# Designing a nanobody against an Arenicella UPF0102 protein

The target is the UPF0102 protein DFR28_103282 from Arenicella.

Target sequence: MIQIGTRAKGNRAEDLATNYLVKKRLVVVTRNYYCRVGEIDIVMRDKDYLVFVEVRHRKRGDYGGALESIDYFKQTKLRRAAEHYLVTTKTSDCPCRFDILCVNGNLSNPSFEWISNAF

Starting nanobody, numbered sequentially along its chain: QVQLVESGGGLVQAGGSLRLSCAASGSVSGVFFSGWYRQAPGKQRELVAAIFLTGITQYADSVKGRFTISRDNAKNTVYLQMNSLKPGDTAVYYCNLESVEDGEDYEYWGQGTQVTVSS

Computed backbone of the complex, before any changes:
Amino acid sequence: MIQIGTRAKGNRAEDLATNYLVKKRLVVVTRNYYCRVGEIDIVMRDKDYLVFVEVRHRKRGDYGGALESIDYFKQTKLRRAAEHYLVTTKTSDCPCRFDILCVNGNLSNPSFEWISNAF
Amino acid sequence: QVQLVESGGGLVQAGGSLRLSCAASGSVSGVFFSGWYRQAPGKQRELVAAIFLTGITQYADSVKGRFTISRDNAKNTVYLQMNSLKPGDTAVYYCNLESVEDGEDYEYWGQGTQVTVSS
Repeated sequence: MIQIGTRAKGNRAEDLATNYLVKKRLVVVTRNYYCRVGEIDIVMRDKDYLVFVEVRHRKRGDYGGALESIDYFKQTKLRRAAEHYLVTTKTSDCPCRFDILCVNGNLSNPSFEWISNAF
Repeated sequence: QVQLVESGGGLVQAGGSLRLSCAASGSVSGVFFSGWYRQAPGKQRELVAAIFLTGITQYADSVKGRFTISRDNAKNTVYLQMNSLKPGDTAVYYCNLESVEDGEDYEYWGQGTQVTVSS
């Protein structure tokens, strides 16, 4: 059964990323946090840390992979959404970090590249 | 009703310095983002500097190393120290605060203060 559409494809890569990080002992808090100022793909907990995860799918990983820089505007937008989350959930005293997880290749046989504390 | 009041703009020679202030006239809770934007004639408004609830700061590449954003929570005031000013910094500078309270988002803007850098 082939799922059609960009939304379904994005959800599959995010599902794979979530499962990968859960196997690394991170705990899912929420997914697809949306607010007026931005969005967060996955919010997880790693011991005492809240971890804000940006998922990137790269069908052909020869264009820089996970180490490709996220531009200033994207970083600011992601950080806005995270800080919005912290205020909304009253967890602003909780230490946090931003991770990037790249899902590389075909989603039926992907590889993963995890950059902790990416920015 | 909260109002943001900018001050500290004016005319300055290239190489000079200015300090902008943005004071909130009322109580604002749930602030997760404070920023300075600028807009030159015929150009889009751009984010120049930001300070987040967590104290993390971000800067546009064009001002990095020359501008410093800071916050005095006791005075409900956000500052922009602008050093080594260039004619290209000439713009109207706007203060912005963003907050969330009880699931509702709020956005506050100042009226703008003119900065003019002469060669």

All structures and binding effects here are computed rather than measured, and may be mistaken.

## The CDR2 and CDR1 loops

Round 1. The binder's Leu53, in CDR2, rests against target Ser92 and hydrogen-bonds through its backbone to target Glu83. Does tryptophan in place of Leu53 improve or worsen binding?

Result: It worsens predicted binding greatly. No reliable bound arrangement emerges, possibly because the large indole ring has no room here.

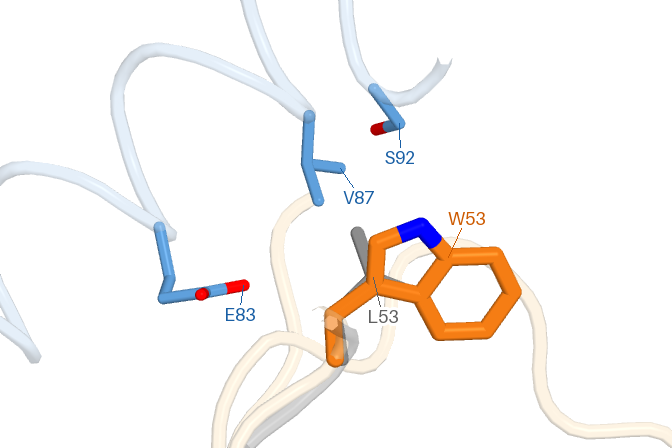
Tryptophan (orange) in place of Leu53 (gray), with target Glu83, Val87 and Ser92 in blue. These views use one predicted model apiece and draw its polar contacts as dashes; a bond that most other predictions lack is treated as absent in the text.

Round 2. In CDR1, the binder's Phe33 lies against target Arg80. With glutamate in place of Phe33, is binding increased, decreased or unchanged?

Result: Decreased, in the prediction, and the binder's placement becomes uncertain. An acid beside arginine looks attractive, but losing a nonpolar surface may cost more than the charge can repay.

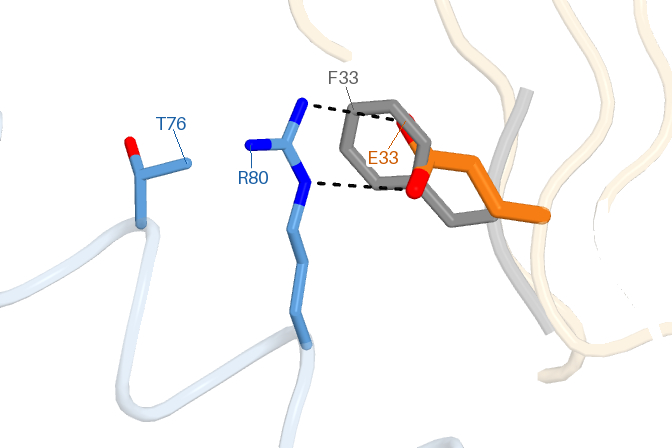
Glutamate in place of Phe33, with target Thr76 and Arg80.

## CDR3 and the edge of CDR2

Round 3. The binder's Asp105, in CDR3, forms a salt bridge with target Arg36 and a hydrogen bond with target His84. Does glutamate in place of Asp105 improve the fit?

Result: No, predicted binding is about the same, so aspartate stays. Glutamate keeps both interactions, packs against both partners and adds a hydrogen bond to the backbone of Arg36. The shared negative charge is probably what matters.

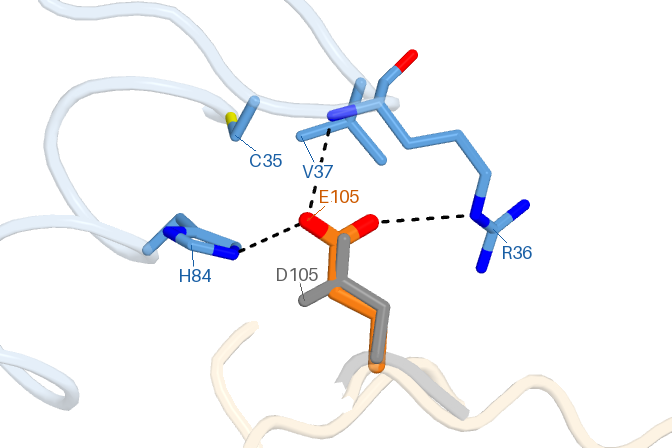
Glutamate in place of Asp105, with target Cys35, Arg36, Val37 and His84.

Round 4. At the edge of CDR2, the binder's Tyr59 only grazes target Tyr72. Does glutamine in place of Tyr59 help or hurt binding?

Result: Neither; the prediction looks neutral, and tyrosine is kept. Glutamine makes the same marginal contact, which suggests that this position contributes little.

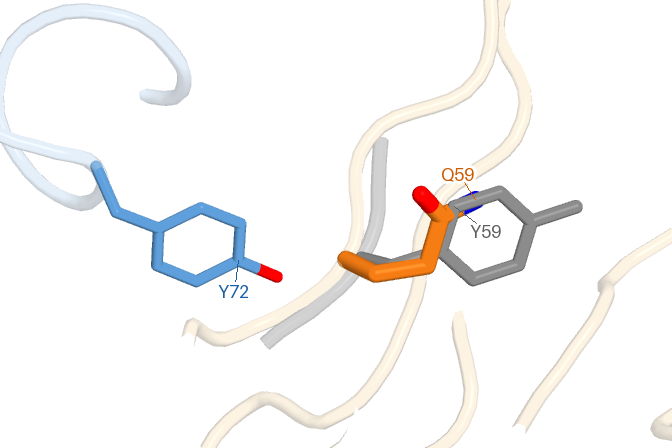
Glutamine in place of Tyr59, with target Tyr72.

Round 5. The binder's Asn96, at the base of CDR3, scarcely reaches target Arg80. Would you expect tyrosine in place of Asn96 to increase binding, decrease it or leave it unchanged?

Result: Predicted binding decreases, and the complex cannot be modelled with confidence. The old contact is too slight to explain this, though a bulky ring might disturb the loop's base.

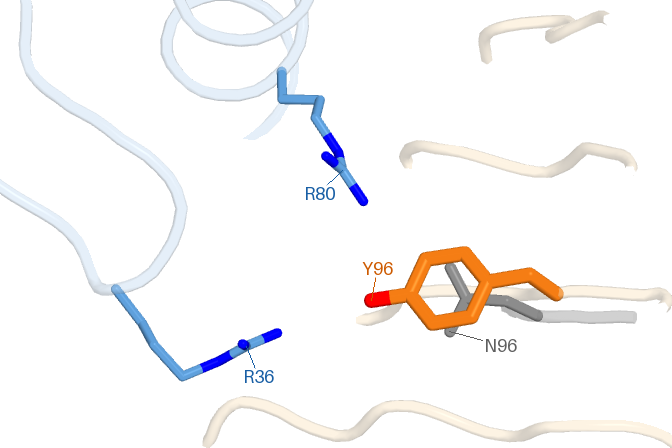
Tyrosine in place of Asn96, with target Arg36 and Arg80.

Round 6. Further along CDR3, the binder's Tyr106 has only a glancing contact with target Arg36. Does proline in place of Tyr106 make the surfaces more complementary?

Result: No, computed binding worsens, with no dependable docking position. Proline restricts the backbone and removes its amide hydrogen, so it may misalign the binder's neighboring Asp105 and Glu107, which both pair with target Arg36.

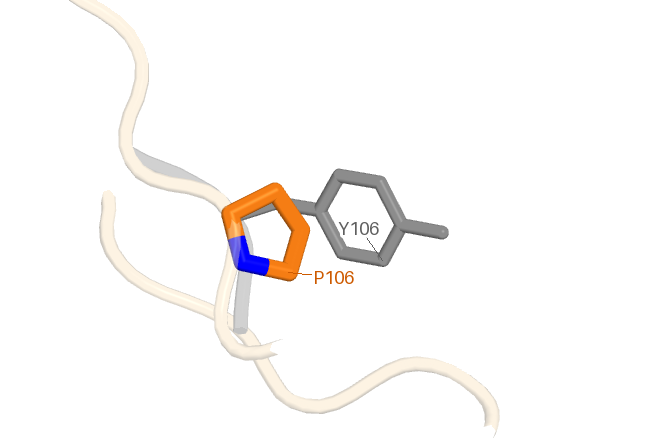
Proline in place of the binder's Tyr106.

## CDR1 beside the target helix

Round 7. The binder's Phe32 nestles against target Val37, Glu83 and His84. Does arginine in place of Phe32 strengthen or weaken binding?

Result: It weakens predicted binding sharply, leaving no trustworthy picture of the complex. Arginine could in principle pair with Glu83, but this patch seems to need the packing of a nonpolar ring.

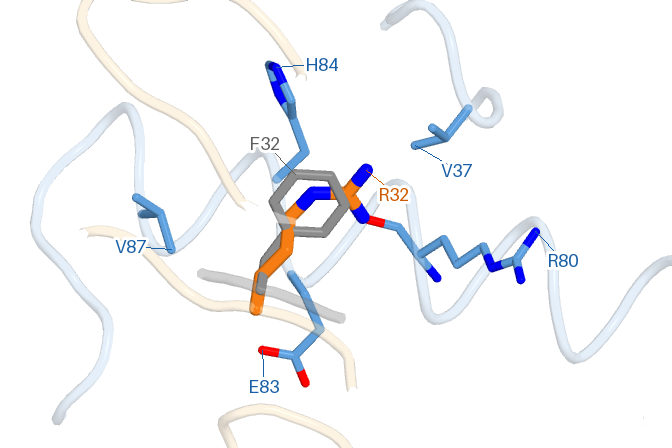
Arginine in place of Phe32, with target Val37, Arg80, Glu83, His84 and Val87.

Round 8. The binder's Gly30 just brushes target Val87. With glutamate in place of Gly30, does binding rise, fall or hold steady?

Result: It falls steeply in the prediction, and the binding geometry is unresolved. Glycine may allow a loop shape or close approach that a charged side chain hinders.

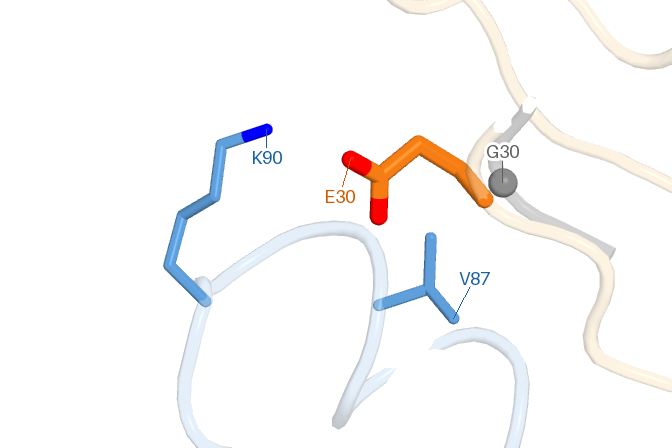
Glutamate in place of Gly30, with target Val87 and Lys90.

## CDR2 along the target helix

Round 9. The binder's Ile56 leans on target Arg79. Does phenylalanine in place of Ile56 improve complementarity?

Result: Yes, predicted binding improves, and this variant becomes the current lead. Phe56 still meets Arg79, so the gain probably lies in the quality of that contact. A flat aromatic ring can lie along arginine and attract its positive charge through a cation–π interaction.

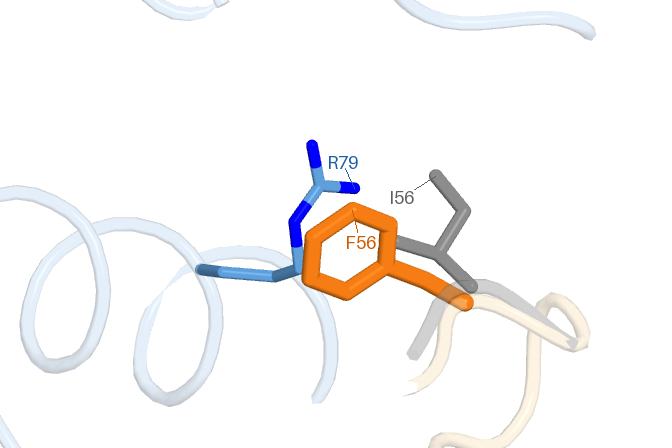
Phenylalanine in place of Ile56, with target Arg79.

Round 10. In the current lead, Leu53 touches target Ser92 while its backbone bonds to target Glu83. Does alanine in place of Leu53 improve or worsen binding?

Result: It improves predicted binding greatly, and the current lead now carries both Ala53 and Phe56. The backbone bond survives while the Ser92 contact disappears. Elsewhere, binder Phe32 gains packing against target Val87, and binder Gln58 loses packing against target Tyr72. Trimming the side chain plausibly relieves crowding and lets the loops settle against the helix.

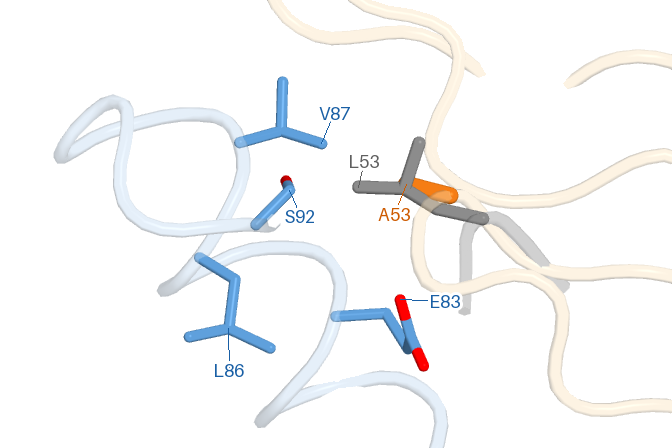
Alanine in place of Leu53, with target Glu83, Leu86, Val87 and Ser92.

Round 11. The binder's Ala53 engages target Glu83 through its backbone alone. With histidine in place of Ala53, is binding increased, decreased or unchanged?

Result: Greatly decreased, as modelled, so alanine stays. Histidine reaches target Val87 and hydrogen-bonds to target Ser92, but the backbone bond to Glu83 is lost. Together with leucine and tryptophan, it suggests that bulk here costs more than added contacts return.

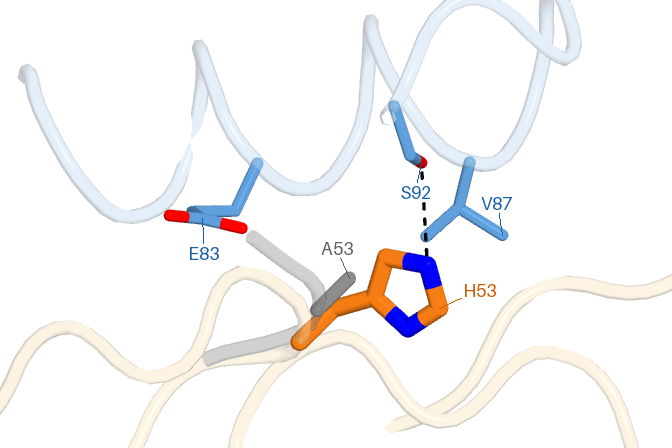
Histidine in place of Ala53, with target Glu83, Val87 and Ser92.

## The end of the helix and the loop beyond

Round 12. Gly30 in the binder's CDR1 remains at the fringe of target Val87. Does aspartate in place of Gly30 improve the fit?

Result: No, predicted binding worsens. Aspartate does pack against Val87, but a carboxylate is a poor partner for a hydrophobic side chain. Both acids tried here fare poorly, so the cause could be their charge or the loss of glycine.

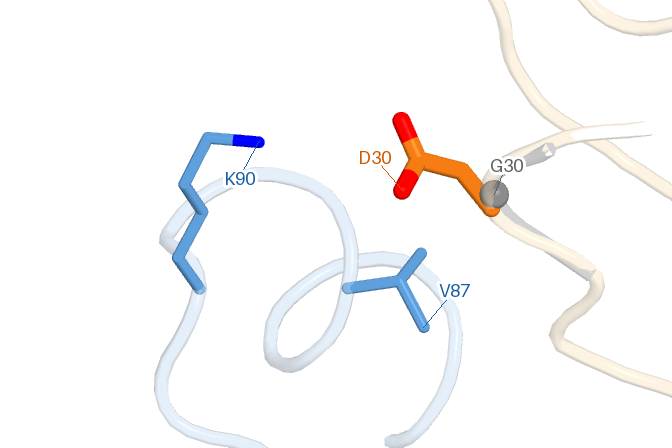
Aspartate in place of Gly30, with target Val87 and Lys90.

Round 13. The binder's Thr54, in CDR2, sits against target Glu83 and hydrogen-bonds to it through both backbone and side chain. Does lysine in place of Thr54 help or hurt binding?

Result: It hurts predicted binding badly. Lysine keeps the backbone bond and packing with Glu83, adds contact with target Leu86 and Cys96, and bonds to the backbones of target Ser92 and Cys94. However, the side-chain bond to Glu83 goes, as does binder Phe32's contact with target Val87. A short, well-placed hydroxyl appears to be worth more than a long reach.

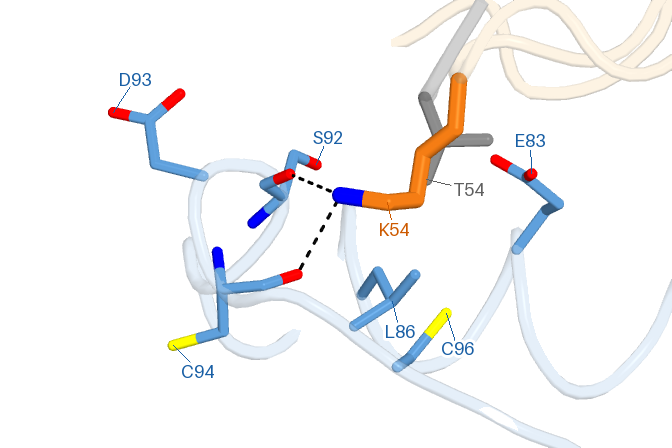
Lysine in place of Thr54, with target Glu83, Leu86, Ser92, Asp93, Cys94 and Cys96.

## The rings around target Arg80 and Glu83

Round 14. The binder's Phe33 rests on target Arg80. With leucine in place of Phe33, does binding rise, fall or hold steady?

Result: It holds about steady in the prediction, and phenylalanine stays. Leucine hardly reaches Arg80, and the binder's framework Tyr37 loses its hydrogen bond to that arginine. Neither that bond nor the ring seems essential.

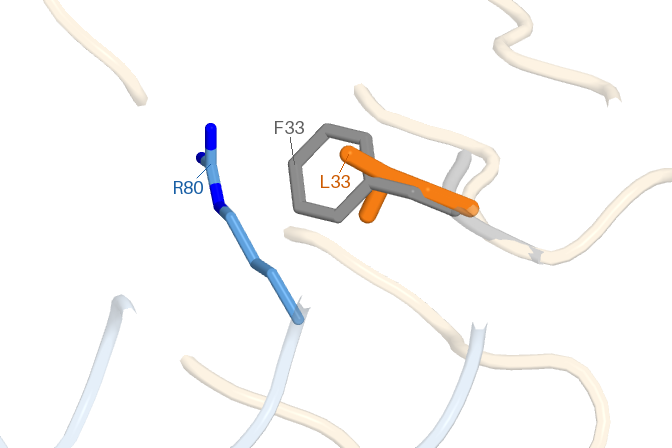
Leucine in place of Phe33, with target Arg80.

Round 15. At that same contact with target Arg80, does tryptophan in place of the binder's Phe33 improve complementarity?

Result: No, computed binding is essentially unchanged, and the current lead stands. Tryptophan spans target Thr76 and Arg80, while binder Tyr37 again loses its bond. Given the earlier glutamate result, position 33 appears to care more about hydrophobic character than size.

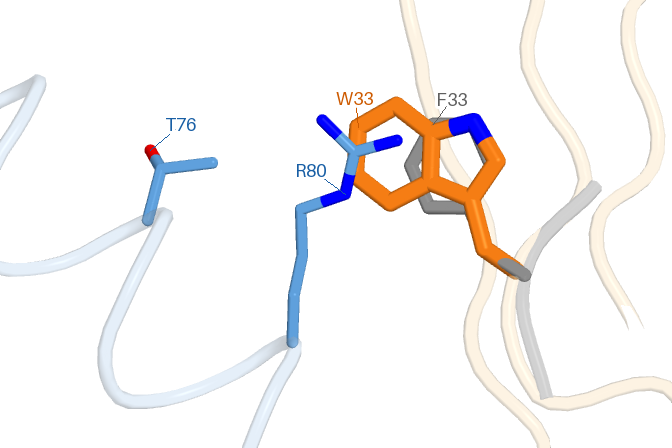
Tryptophan in place of Phe33, with target Thr76 and Arg80.

Round 16. The binder's Phe52, in CDR2, lies across target Arg79, Arg80 and Glu83. Does arginine in place of Phe52 strengthen or weaken binding?

Result: It weakens predicted binding severely, and no convincing complex is found. The change removes a ring and brings positive charge near the target's arginines, which probably repel it.

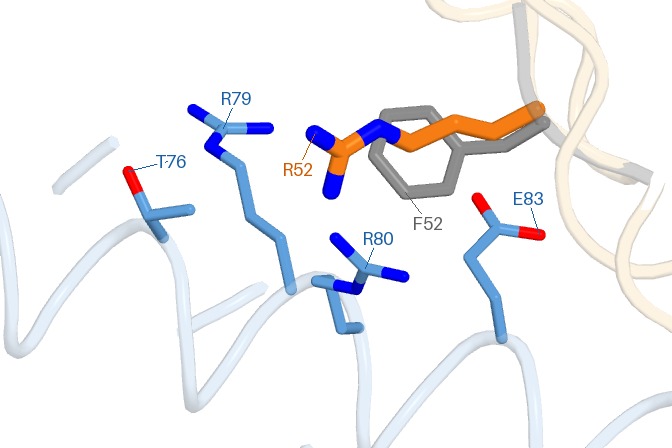
Arginine in place of Phe52, with target Thr76, Arg79, Arg80 and Glu83.

Round 17. In the current lead, Phe32 contacts target Val37, Glu83, His84 and Val87. With isoleucine in place of Phe32, is binding increased, decreased or unchanged?

Result: Greatly decreased, by prediction. Isoleucine keeps the helix contacts but misses Val37 in the target's adjacent loop. Hydrophobicity alone seems insufficient, and the longer, flat ring may be needed to bridge helix and loop.

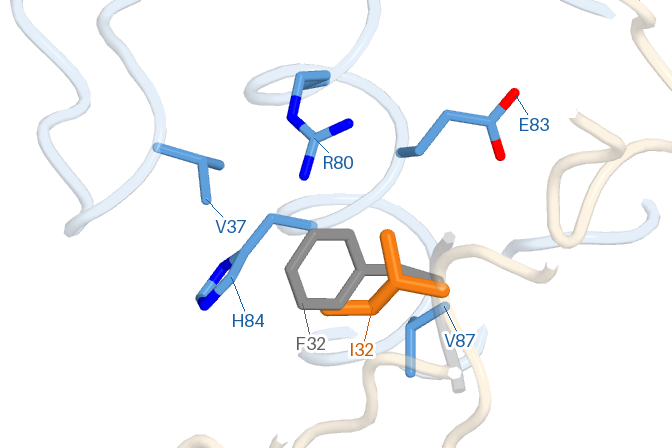
Isoleucine in place of Phe32, with target Val37, Arg80, Glu83, His84 and Val87.

Round 18. The binder's Phe52 covers target Arg79, Arg80 and Glu83. Does glutamine in place of Phe52 improve the fit?

Result: No, modelled binding worsens. Glutamine packs only against Glu83, and binder Tyr37 loses its bond to target Arg80. The setback is smaller than with arginine, consistent with losing the ring's packing without adding repulsion.

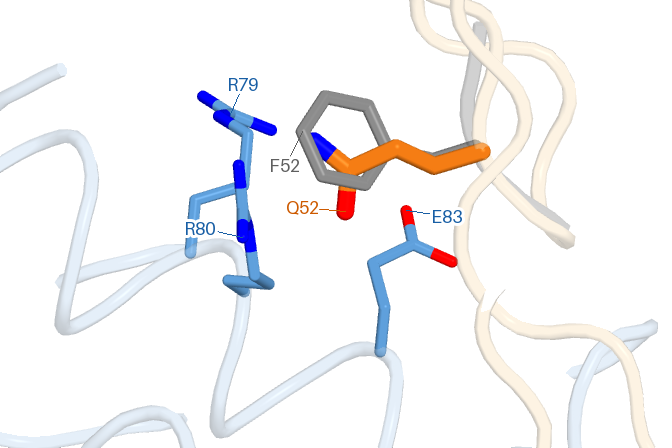
Glutamine in place of Phe52, with target Arg79, Arg80 and Glu83.

Round 19. The binder's Phe32 links target Val37 with Glu83, His84 and Val87 on the target helix. Does glutamine in place of Phe32 improve or worsen binding?

Result: It worsens predicted binding greatly, and the binder cannot be placed reliably. Like arginine and isoleucine, a flexible polar amide probably cannot reproduce the ring's broad packing surface.

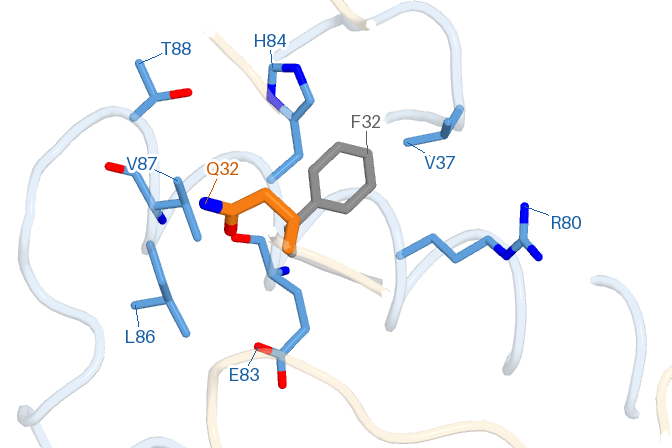
Glutamine in place of Phe32, laid onto the earlier design's pose, with target Val37, Glu83, His84 and Val87 among the residues drawn.

## What this target wants from a binder

The best design has alanine in place of Leu53 and phenylalanine in place of Ile56. It is predicted to bind far better than the starting nanobody, with moderate confidence in the modelled interface.

Final sequence: QVQLVESGGGLVQAGGSLRLSCAASGSVSGVFFSGWYRQAPGKQRELVAAIFATGFTQYADSVKGRFTISRDNAKNTVYLQMNSLKPGDTAVYYCNLESVEDGEDYEYWGQGTQVTVSS

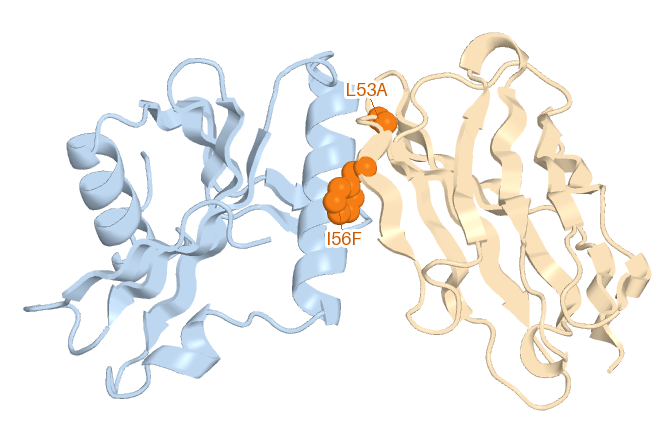
The final complex, with the target in pale blue, the binder in pale orange and the changed side chains, Ala53 and Phe56, as orange spheres.

The predictions favor aromatic rings laid against the target helix. Binder Phe32 bridges target Val37 to Glu83, His84 and Val87, binder Phe52 covers target Arg79, Arg80 and Glu83, and binder Phe56 rests on target Arg79. Binder position 33 is more forgiving, accepting leucine, phenylalanine or tryptophan.

They also favor a compact CDR2 around target Glu83, with a small alanine at binder position 53 and a hydrogen-bonding threonine at 54. In the binder's CDR3, Glu98, Asp105 and Glu107 pair with target Arg36, Glu98 also pairs with target Arg80, and Val100 meets target His84 and Val87. Of these binder positions only 105 is varied, and either acid serves there.

In the binder, the predictions argue against bulk at 53, lysine at 54, acids at 30 or 33, tyrosine at 96, proline at 106, and giving up the ring at 32 or 52. They favor side chains that preserve the ring packing and the hydrogen bonds to target Glu83 over those that merely touch more of the target.